Student: The target is a 2Fe-2S ferredoxin-type domain-containing protein from Halobacteriovorax, possibly just one domain of it: MQLTLKGDASQKSWSLEVNESELELTVLEFLRKHNIPVASSCDGEEVCRLCLINEDQLACGLLVKDIIQKYNSNITISYL

The starting design is an antibody Fv, numbered sequentially along each chain: VH: EVQLVESGGGLVQPGGSLRLSCAASGYTFSNYLMHWVRQAPGKGLEWIGGINPKKDLTIFSPKFKGRFTISADTSKNTAYLQMNSLRAEDTAVYYCARADEFLAFDYWGQGTLVTVSS VL: DIQMTQSPSSLSASVGDRVTITCRASSSDVGGFLHWYQQKPGKAPKLLIYSTDNLESGVPSRFSGSRSGTDFTLTISSLQPEDFATYYCQQVYSGFTFGQGTKVEIK

Predicted starting complex, target first:
Amino acid sequence: MQLTLKGDASQKSWSLEVNESELELTVLEFLRKHNIPVASSCDGEEVCRLCLINEDQLACGLLVKDIIQKYNSNITISYL
Amino acid sequence: EVQLVESGGGLVQPGGSLRLSCAASGYTFSNYLMHWVRQAPGKGLEWIGGINPKKDLTIFSPKFKGRFTISADTSKNTAYLQMNSLRAEDTAVYYCARADEFLAFDYWGQGTLVTVSS
Amino acid sequence: DIQMTQSPSSLSASVGDRVTITCRASSSDVGGFLHWYQQKPGKAPKLLIYSTDNLESGVPSRFSGSRSGTDFTLTISSLQPEDFATYYCQQVYSGFTFGQGTKVEIK
Repeated sequence: MQLTLKGDASQKSWSLEVNESELELTVLEFLRKHNIPVASSCDGEEVCRLCLINEDQLACGLLVKDIIQKYNSNITISYL
Repeated sequence: EVQLVESGGGLVQPGGSLRLSCAASGYTFSNYLMHWVRQAPGKGLEWIGGINPKKDLTIFSPKFKGRFTISADTSKNTAYLQMNSLRAEDTAVYYCARADEFLAFDYWGQGTLVTVSS
Repeated sequence: DIQMTQSPSSLSASVGDRVTITCRASSSDVGGFLHWYQQKPGKAPKLLIYSTDNLESGVPSRFSGSRSGTDFTLTISSLQPEDFATYYCQQVYSGFTFGQGTKVEIK
């Protein structure tokens, strides 16, 4: 399985391999595990709004499996 | 060529307020995070916070939450740092810096000096 | 909040010396999300190395970065007169925290 990440700043696309053990990670955890930096703060419960993906969803609030099912395996982050 | 130019620094009394500006050019302003970093005389770099100009979303170092705010005007390609309730320890050179896709600060302004003194 | 502790705070070295500067992260979660900057007196900082070990465009190959666990190292293989500066690490895993800096002086 693969996730596609698009970054507007870089105009790059990343193909990220997803294994079964990663389906239950948050999108934020998954991206960090794959060495994709996502702007966030440990202090904020919901102040990770810089981790906003796909217009309106927080990467810390979605699971990888939700992206595969709900967002056709696609993530866009404007500043990446 | 990417350029960042800070302005608005100066002398201010304790308890006062000051707004700094960071005028950006040479790139698509809304696609990059903009950050504020300060440096007290003879001291190290201290991250204040940043903004996603496209989404109007901010992040702050816990130290600066509540006294400082960050905003941006994408029609002017400008970010702002509003500083309130200023203290002597806020005396520093204030930089703006753009974050790239690695969240590295690849371009910096020249800095603007803020002096907080009675 | 993640803290970055640099060592040494300052050092003196001769032209041609190998110089090593270390940053220690307070958490192993930082991973490879660490950058290095050079700052000369009266100037803004300049990005040297991003994501632990990648040289920024235009940075001389005598600069390199590495990691072992929570310890990150900036190395200057043969110190040049223009390398007199203060060096900062920065973690960007959570927040954007700088180390306190290492001042390099030429003997």

How does it sit?

Tutor: VH CDR-H1 lies by the target's Asp8 and Ala9, while CDR-H2 reaches its Arg49, Leu50, Leu52, Glu55 and Ser78. In CDR-H3, VH Leu103 covers the target's Pro37 to Ala39 and Tyr79. VL meets the target at Arg32 and from Asn35 to Ser40. All structures and binding changes here are computed predictions, not measurements.

Student: Would you keep or drop a mutant with leucine in place of VH Asn52 and arginine in place of VL Ser94?

Tutor: Keep it; predicted binding improves, so it becomes the current lead. VH Leu52 trades a hydrogen bond to target Ser78 for packing on target Leu50 and Tyr79, plausibly a good match for those hydrophobic side chains. In CDR-L3, VL Arg94 rests on target Ser41 and Cys42, which the serine only grazes. Either swap could be responsible.

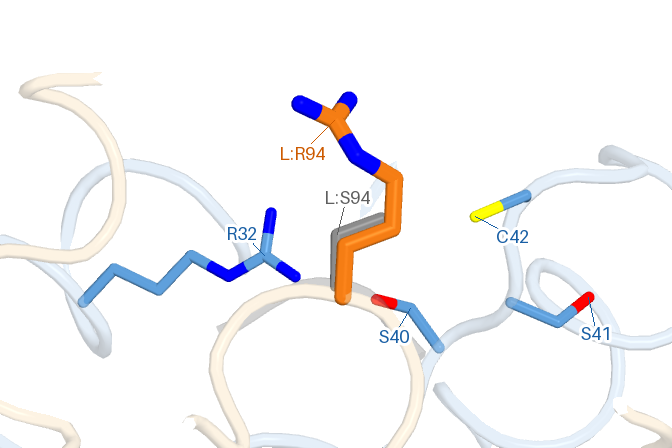
Arginine in place of VL Ser94, with the old side chain gray, the new one orange, and target Arg32, Ser40, Ser41 and Cys42 blue. These views use one predicted model apiece and draw its polar contacts as dashes; the text follows the consensus of the predictions, so the two can differ.

Student: What is the expected effect of isoleucine in place of VH Leu52 and aspartate in place of VL Phe96?

Tutor: It is expected to diminish binding. VH Ile52 keeps the leucine's partners, but VL Asp96 gives up the ring's contact with target Ala39, and VH Leu57 loses its packing. A charge probably makes poor cover for a nonpolar methyl group.

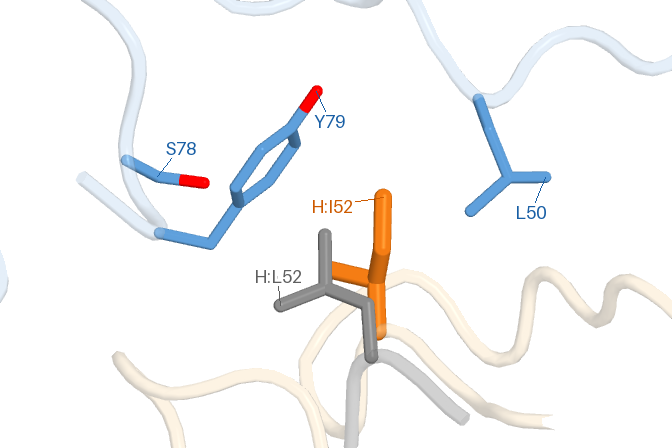
Isoleucine in place of VH Leu52, near target Leu50, Ser78 and Tyr79.

Student: Does binding survive isoleucine in place of VH Tyr32 and methionine in place of VH Phe102 intact?

Tutor: No, it is predicted to weaken sharply. VH Ile32 still touches target Ala9 but loses the tyrosine's hydrogen bond to that backbone. VH Met102 finds target Ile36, where the phenylalanine has little contact. Losing either aromatic ring may unsettle these loops.

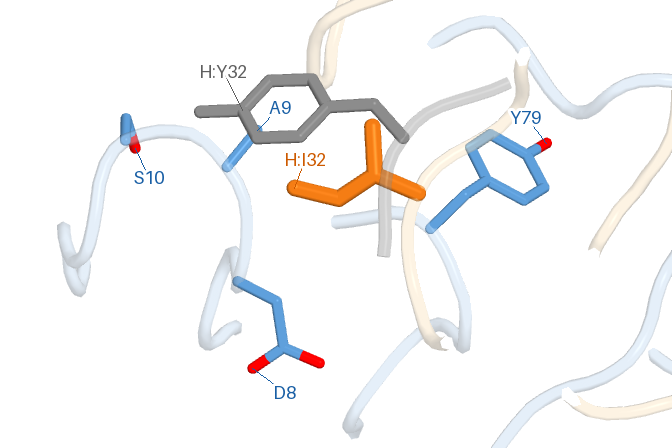
Isoleucine in place of VH Tyr32, near target Asp8, Ala9, Ser10 and Tyr79.

Student: Would glycine in place of VH Tyr32 and proline in place of VH Leu57 make the binder better?

Tutor: Probably not; it looks far worse in the model. With no side chain, VH Gly32 abandons target Ala9 altogether. VH Pro57 still meets target Arg49 and Leu50, though its rigid backbone could distort CDR-H2.

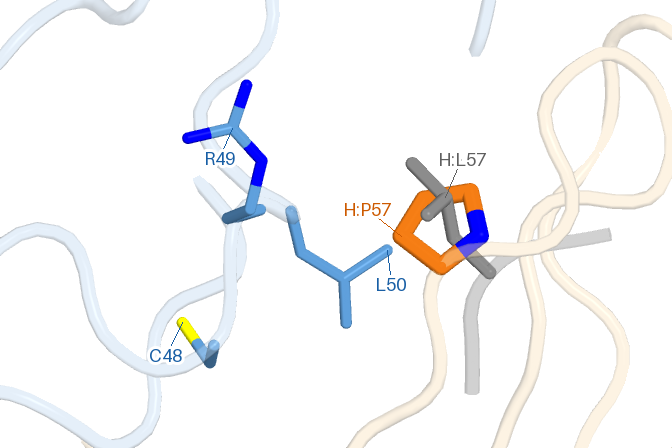
Proline in place of VH Leu57, near target Cys48, Arg49 and Leu50.

Student: With tryptophan in place of VH Tyr32 and lysine in place of VL Tyr93, does it hold on as well as before?

Tutor: Yes, about as well by prediction, so the current lead stays. VH Trp32 loses the hydrogen bond but covers target Ala9 and Ser10, suggesting that a large ring matters more than the bond. VL Lys93 loses the tyrosine's side-chain bond to target Arg32, yet retains the backbone bond and the packing.

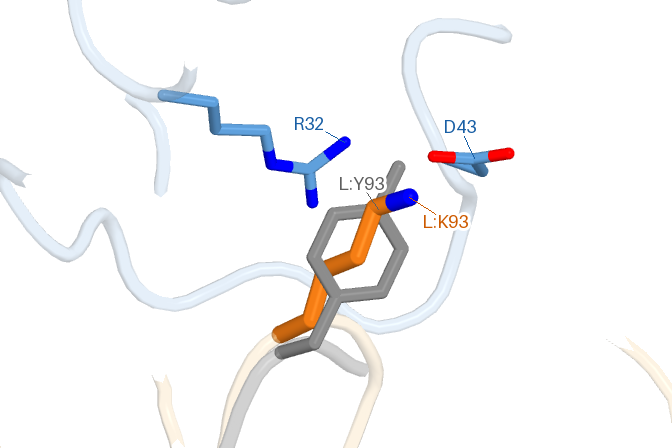
Lysine in place of VL Tyr93, near target Arg32 and Asp43.

Student: Keep or drop arginine in place of VH Leu33 with tyrosine in place of VL Phe33?

Tutor: Drop it; predicted binding suffers badly, and the model cannot place the binder reliably, so the new contacts are unknown. In the current lead, VH Leu33 lies on target Tyr79, and VL Phe33, in CDR-L1, on target Arg32, Asn35, Ile36 and Pro37. Added bulk or polarity might disrupt either spot.

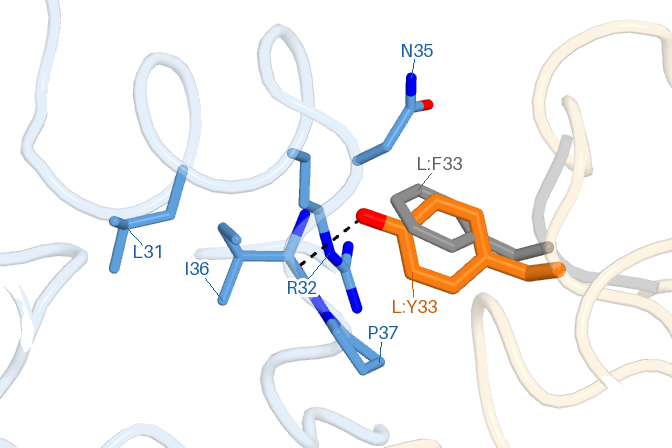
Tyrosine in place of VL Phe33, with target Arg32, Asn35, Ile36 and Pro37.

Student: What should I expect from serine in place of VH Asn31 and leucine in place of VH Lys55?

Tutor: Expect diminished binding. VH Ser31 touches target Ala9 just as the asparagine does. The lysine, however, packs on target Leu52 and holds target Glu55 through a salt bridge and a hydrogen bond to its backbone. VH Leu55 loses all that, which is the likelier cause.

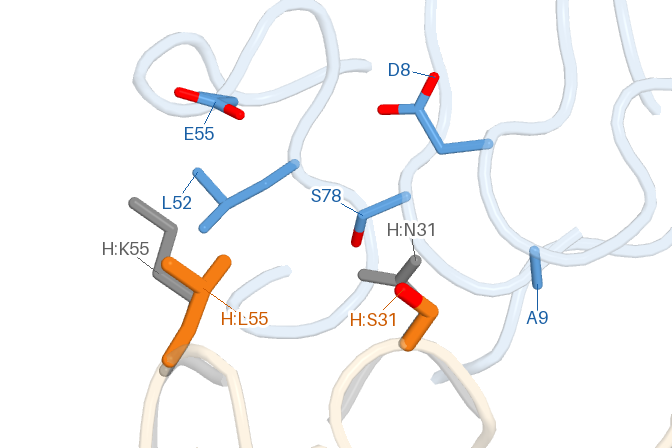
Serine in place of VH Asn31 and leucine in place of VH Lys55, near target Ala9, Leu52 and Glu55.

Student: Does binding come through phenylalanine in place of VH Leu52 and tryptophan in place of VL Phe33 intact?

Tutor: No, the prediction is much weaker. VH Phe52 keeps target Tyr79 but shifts from target Leu50 to Ser78. VL Trp33 retains the same partners as the phenylalanine. The contacts hardly explain so large a loss, though the bigger side chains may crowd the interface.

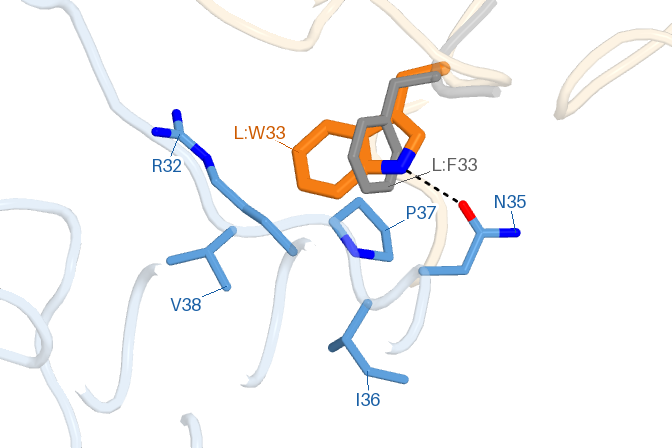
Tryptophan in place of VL Phe33, near target Arg32 and Asn35 to Val38.

Student: Would glutamate in place of VH Leu57 and tyrosine in place of VH Asp100 improve it?

Tutor: Probably not; modelled binding is far worse. VH Glu57 keeps the leucine's packing and adds a salt bridge to target Arg49, but it also sets a charge against target Leu50. VH Tyr100 reaches target Ala9 and Ser10, where the aspartate makes little contact with anything. It may displace VH Glu101, which loses target Ser10 and Leu80.

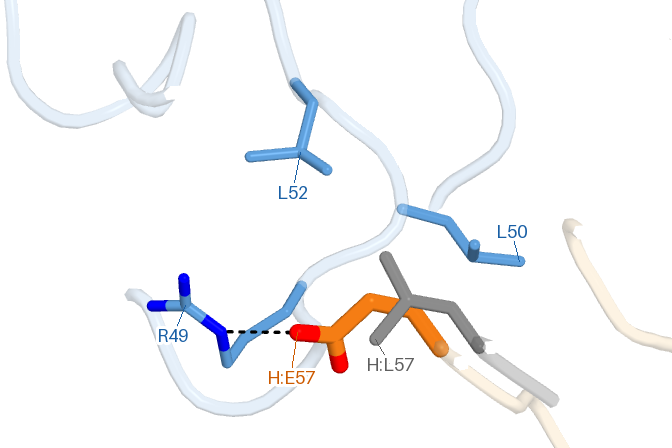
Glutamate in place of VH Leu57, near target Arg49, Leu50 and Leu52.

Student: Does it hold on as well with asparagine in place of VH Leu57 and valine in place of VH Ile59?

Tutor: No, it is predicted to hold less well. VH Asn57 bonds to the backbone of target Arg49 but leaves target Leu50, as does VH Leu52. The shorter VH Val59 keeps target Ser41 and Leu50 while exchanging Ser40 for Cys48. Thinner hydrophobic cover on target Leu50 is a plausible cost.

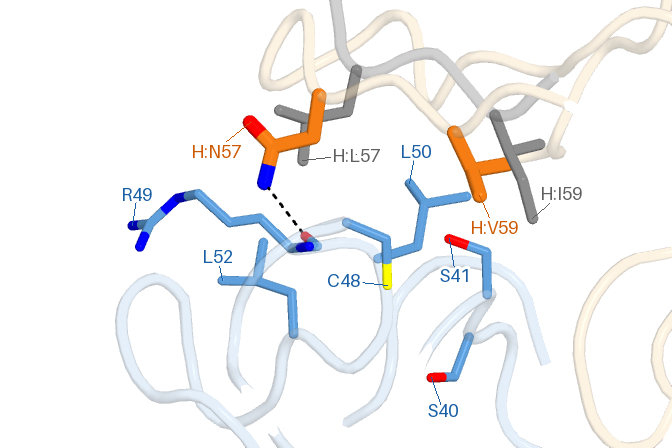
Asparagine in place of VH Leu57 and valine in place of VH Ile59, near target Ser40, Ser41, Arg49 and Leu50.

Student: Would you keep aspartate in place of VL Gly31 with isoleucine in place of VL Val92?

Tutor: Either way; predicted binding doesn't really shift, and the current lead stands. Neither original residue steadily touches the target. VL Asp31 only brushes target Asn35, and VL Ile92 target Pro37, so both seem peripheral.

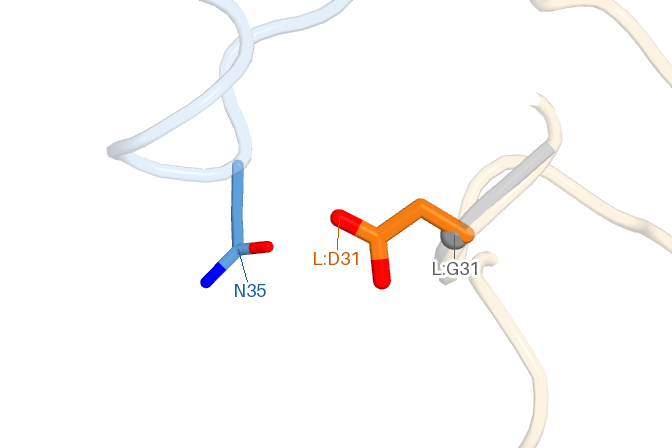
Aspartate in place of VL Gly31, near target Asn35.

Student: In short, what is the expected effect of serine in place of VH Leu57 and lysine in place of VL Arg94?

Tutor: Weaker binding is expected. VH Ser57 scarcely reaches target Arg49 and Leu50, and VH Leu52 also slips off target Leu50. VL Lys94 gives up target Cys42 for a salt bridge with target Asp43, which apparently cannot repay the lost packing.

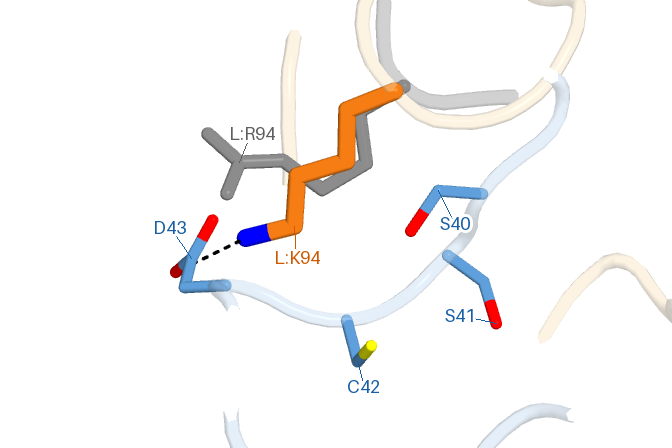
Lysine in place of VL Arg94, near target Ser40 to Asp43.

Student: Does binding survive isoleucine in place of both VH Phe29 and VL Val92?

Tutor: Yes, and it is predicted to improve, so this becomes the current lead. VH position 29, in CDR-H1, has no steady target contact before or after, and VL Ile92 just grazes target Pro37. Elsewhere, VH Asn31 gains target Ser78 and VH Lys54 forms a salt bridge with target Glu55. The earlier mutant with VL Ile92 is neutral, so VH Ile29 may be adjusting the loops indirectly, though it is never tested alone.

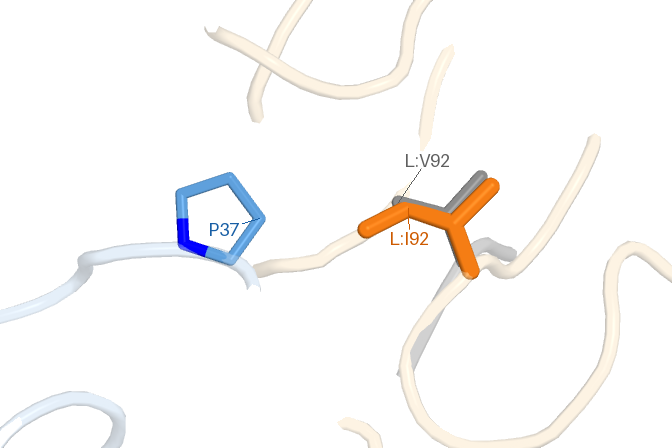
Isoleucine in place of VL Val92, near target Pro37.

Student: Would leucine in place of VH Lys55 and tyrosine in place of VH Phe102 make it better?

Tutor: Probably not; predicted binding is worse. VH Tyr102 turns a faint contact with target Lys12 into a hydrogen bond, but VH Leu55 again forfeits the hold on target Glu55 and Leu52. Both mutants lacking this lysine fall behind, which suggests its charge and reach matter.

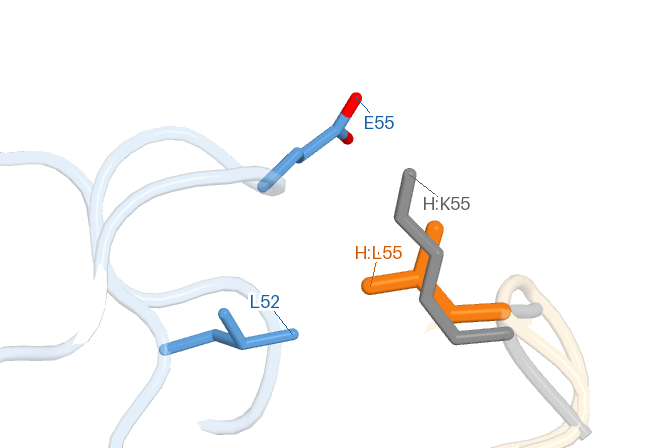
Leucine in place of VH Lys55, near target Leu52 and Glu55.

Student: Does it still hold on as well with tyrosine in place of both VH Leu33 and VH Leu52?

Tutor: No, far less well in the model. Both rings keep target Tyr79. VH Tyr33 adds target Ala39, while VH Tyr52 bonds to target Ser78 but leaves target Leu50. VH Ile59 also loses target Ser40. The rings may be too bulky to share this space.

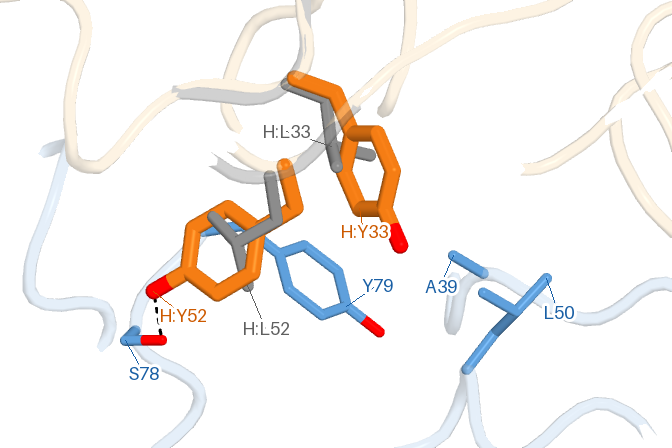
Tyrosine in place of VH Leu33 and VH Leu52, near target Ala39, Leu50, Ser78 and Tyr79.

Student: Keep or drop phenylalanine in place of VL Tyr93 with serine in place of VL Arg94?

Tutor: Either way; computed binding is about level, so the current lead remains. VL Phe93 lacks the hydroxyl but keeps its backbone bond and packing with target Arg32. VL Ser94 replaces the arginine's packing with a hydrogen bond to the backbone of target Cys42. That the arginine seems dispensable hints that VH Leu52 drives the first mutant's gain.

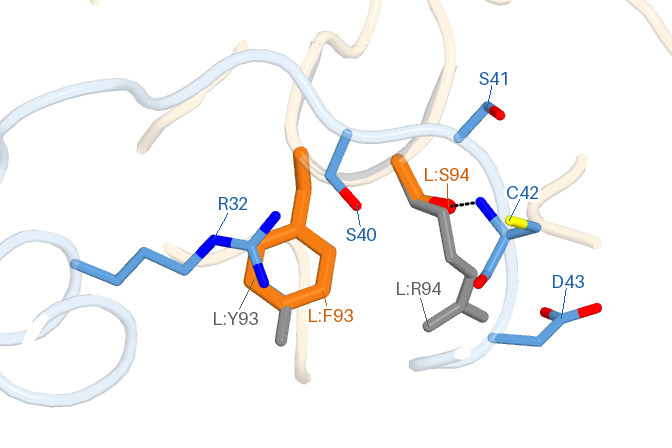
Phenylalanine in place of VL Tyr93 and serine in place of VL Arg94, near target Arg32 and Ser40 to Asp43.

Student: What is expected from valine in place of both VH Leu33 and VH Leu52?

Tutor: It is expected to diminish binding greatly. Both valines keep the leucines' partners, but VH Lys54 loses its salt bridge to target Glu55, and VH Lys55 its bond to that residue's backbone. Shorter, beta-branched side chains may fit more loosely and shift CDR-H2.

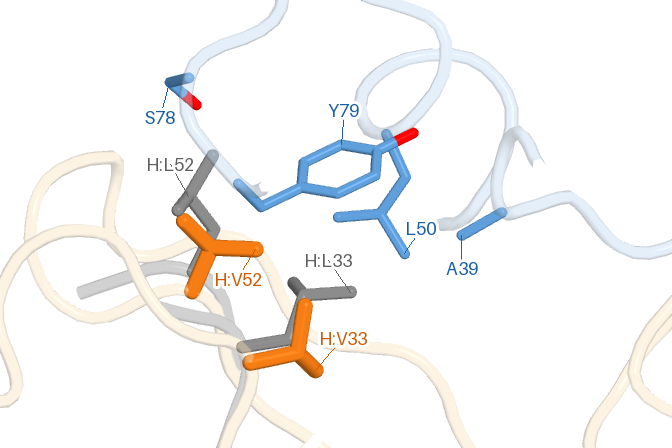
Valine in place of VH Leu33 and VH Leu52, near target Ala39, Leu50, Ser78 and Tyr79.

Student: Does binding stay intact with histidine in place of VH Ile59 and threonine in place of VL Phe33?

Tutor: No, predicted binding weakens greatly. VH His59 keeps target Leu50 but loses target Ser40 and Ser41. VL Thr33 seems too small to replace the ring, barely reaching target Asn35 and Pro37, and VL Tyr93 loses its side-chain bond to target Arg32.

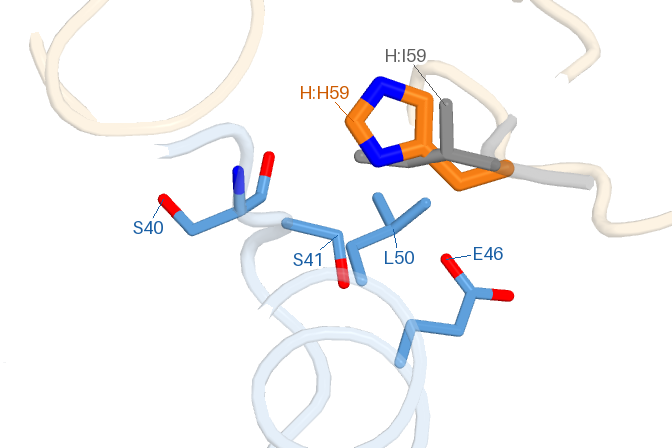
Histidine in place of VH Ile59, near target Ser40, Ser41, Glu46 and Leu50.

Student: Which design is best overall?

Tutor: The current lead, carrying VH Ile29, VH Leu52, VL Ile92 and VL Arg94. It is predicted to bind far better than the start, with a confidently modelled interface: VH: EVQLVESGGGLVQPGGSLRLSCAASGYTISNYLMHWVRQAPGKGLEWIGGILPKKDLTIFSPKFKGRFTISADTSKNTAYLQMNSLRAEDTAVYYCARADEFLAFDYWGQGTLVTVSS VL: DIQMTQSPSSLSASVGDRVTITCRASSSDVGGFLHWYQQKPGKAPKLLIYSTDNLESGVPSRFSGSRSGTDFTLTISSLQPEDFATYYCQQIYRGFTFGQGTKVEIK

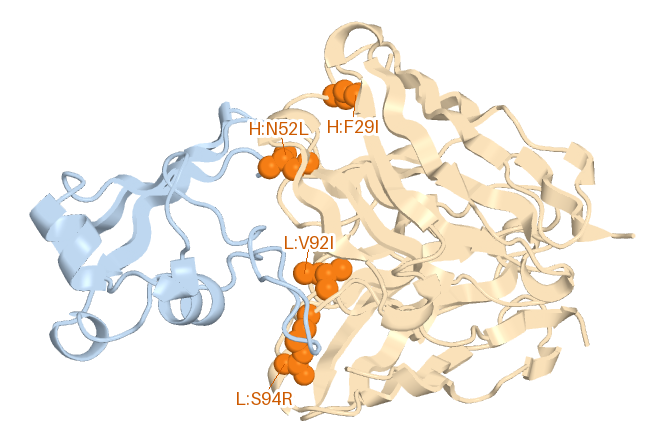
The whole final complex, target pale blue and binder pale orange, with side chains that differ from the start as orange spheres.

Student: So what does this target want from a binder?

Tutor: The swaps all come in pairs, so each preference is an inference. The predictions favor medium-sized hydrophobic side chains around target Leu50 and Tyr79: leucine at VH 33, 52 and 57, and isoleucine at VH 59. They also favor a large aromatic at VH 32 over target Ala9, lysine at VH 55 for target Glu55, and phenylalanine at VL 33 against target Pro37 and its neighbors. VH Glu101, VH Leu103 and the backbone bond from VL Gly95 to target Ser40 also contribute contacts, but no swap tests them. VL 93 and 94 look more forgiving.

The predictions argue against rings or valines at VH 33 and 52, resizing VL Phe33, and giving up hydrophobic packing for a new hydrogen bond or salt bridge.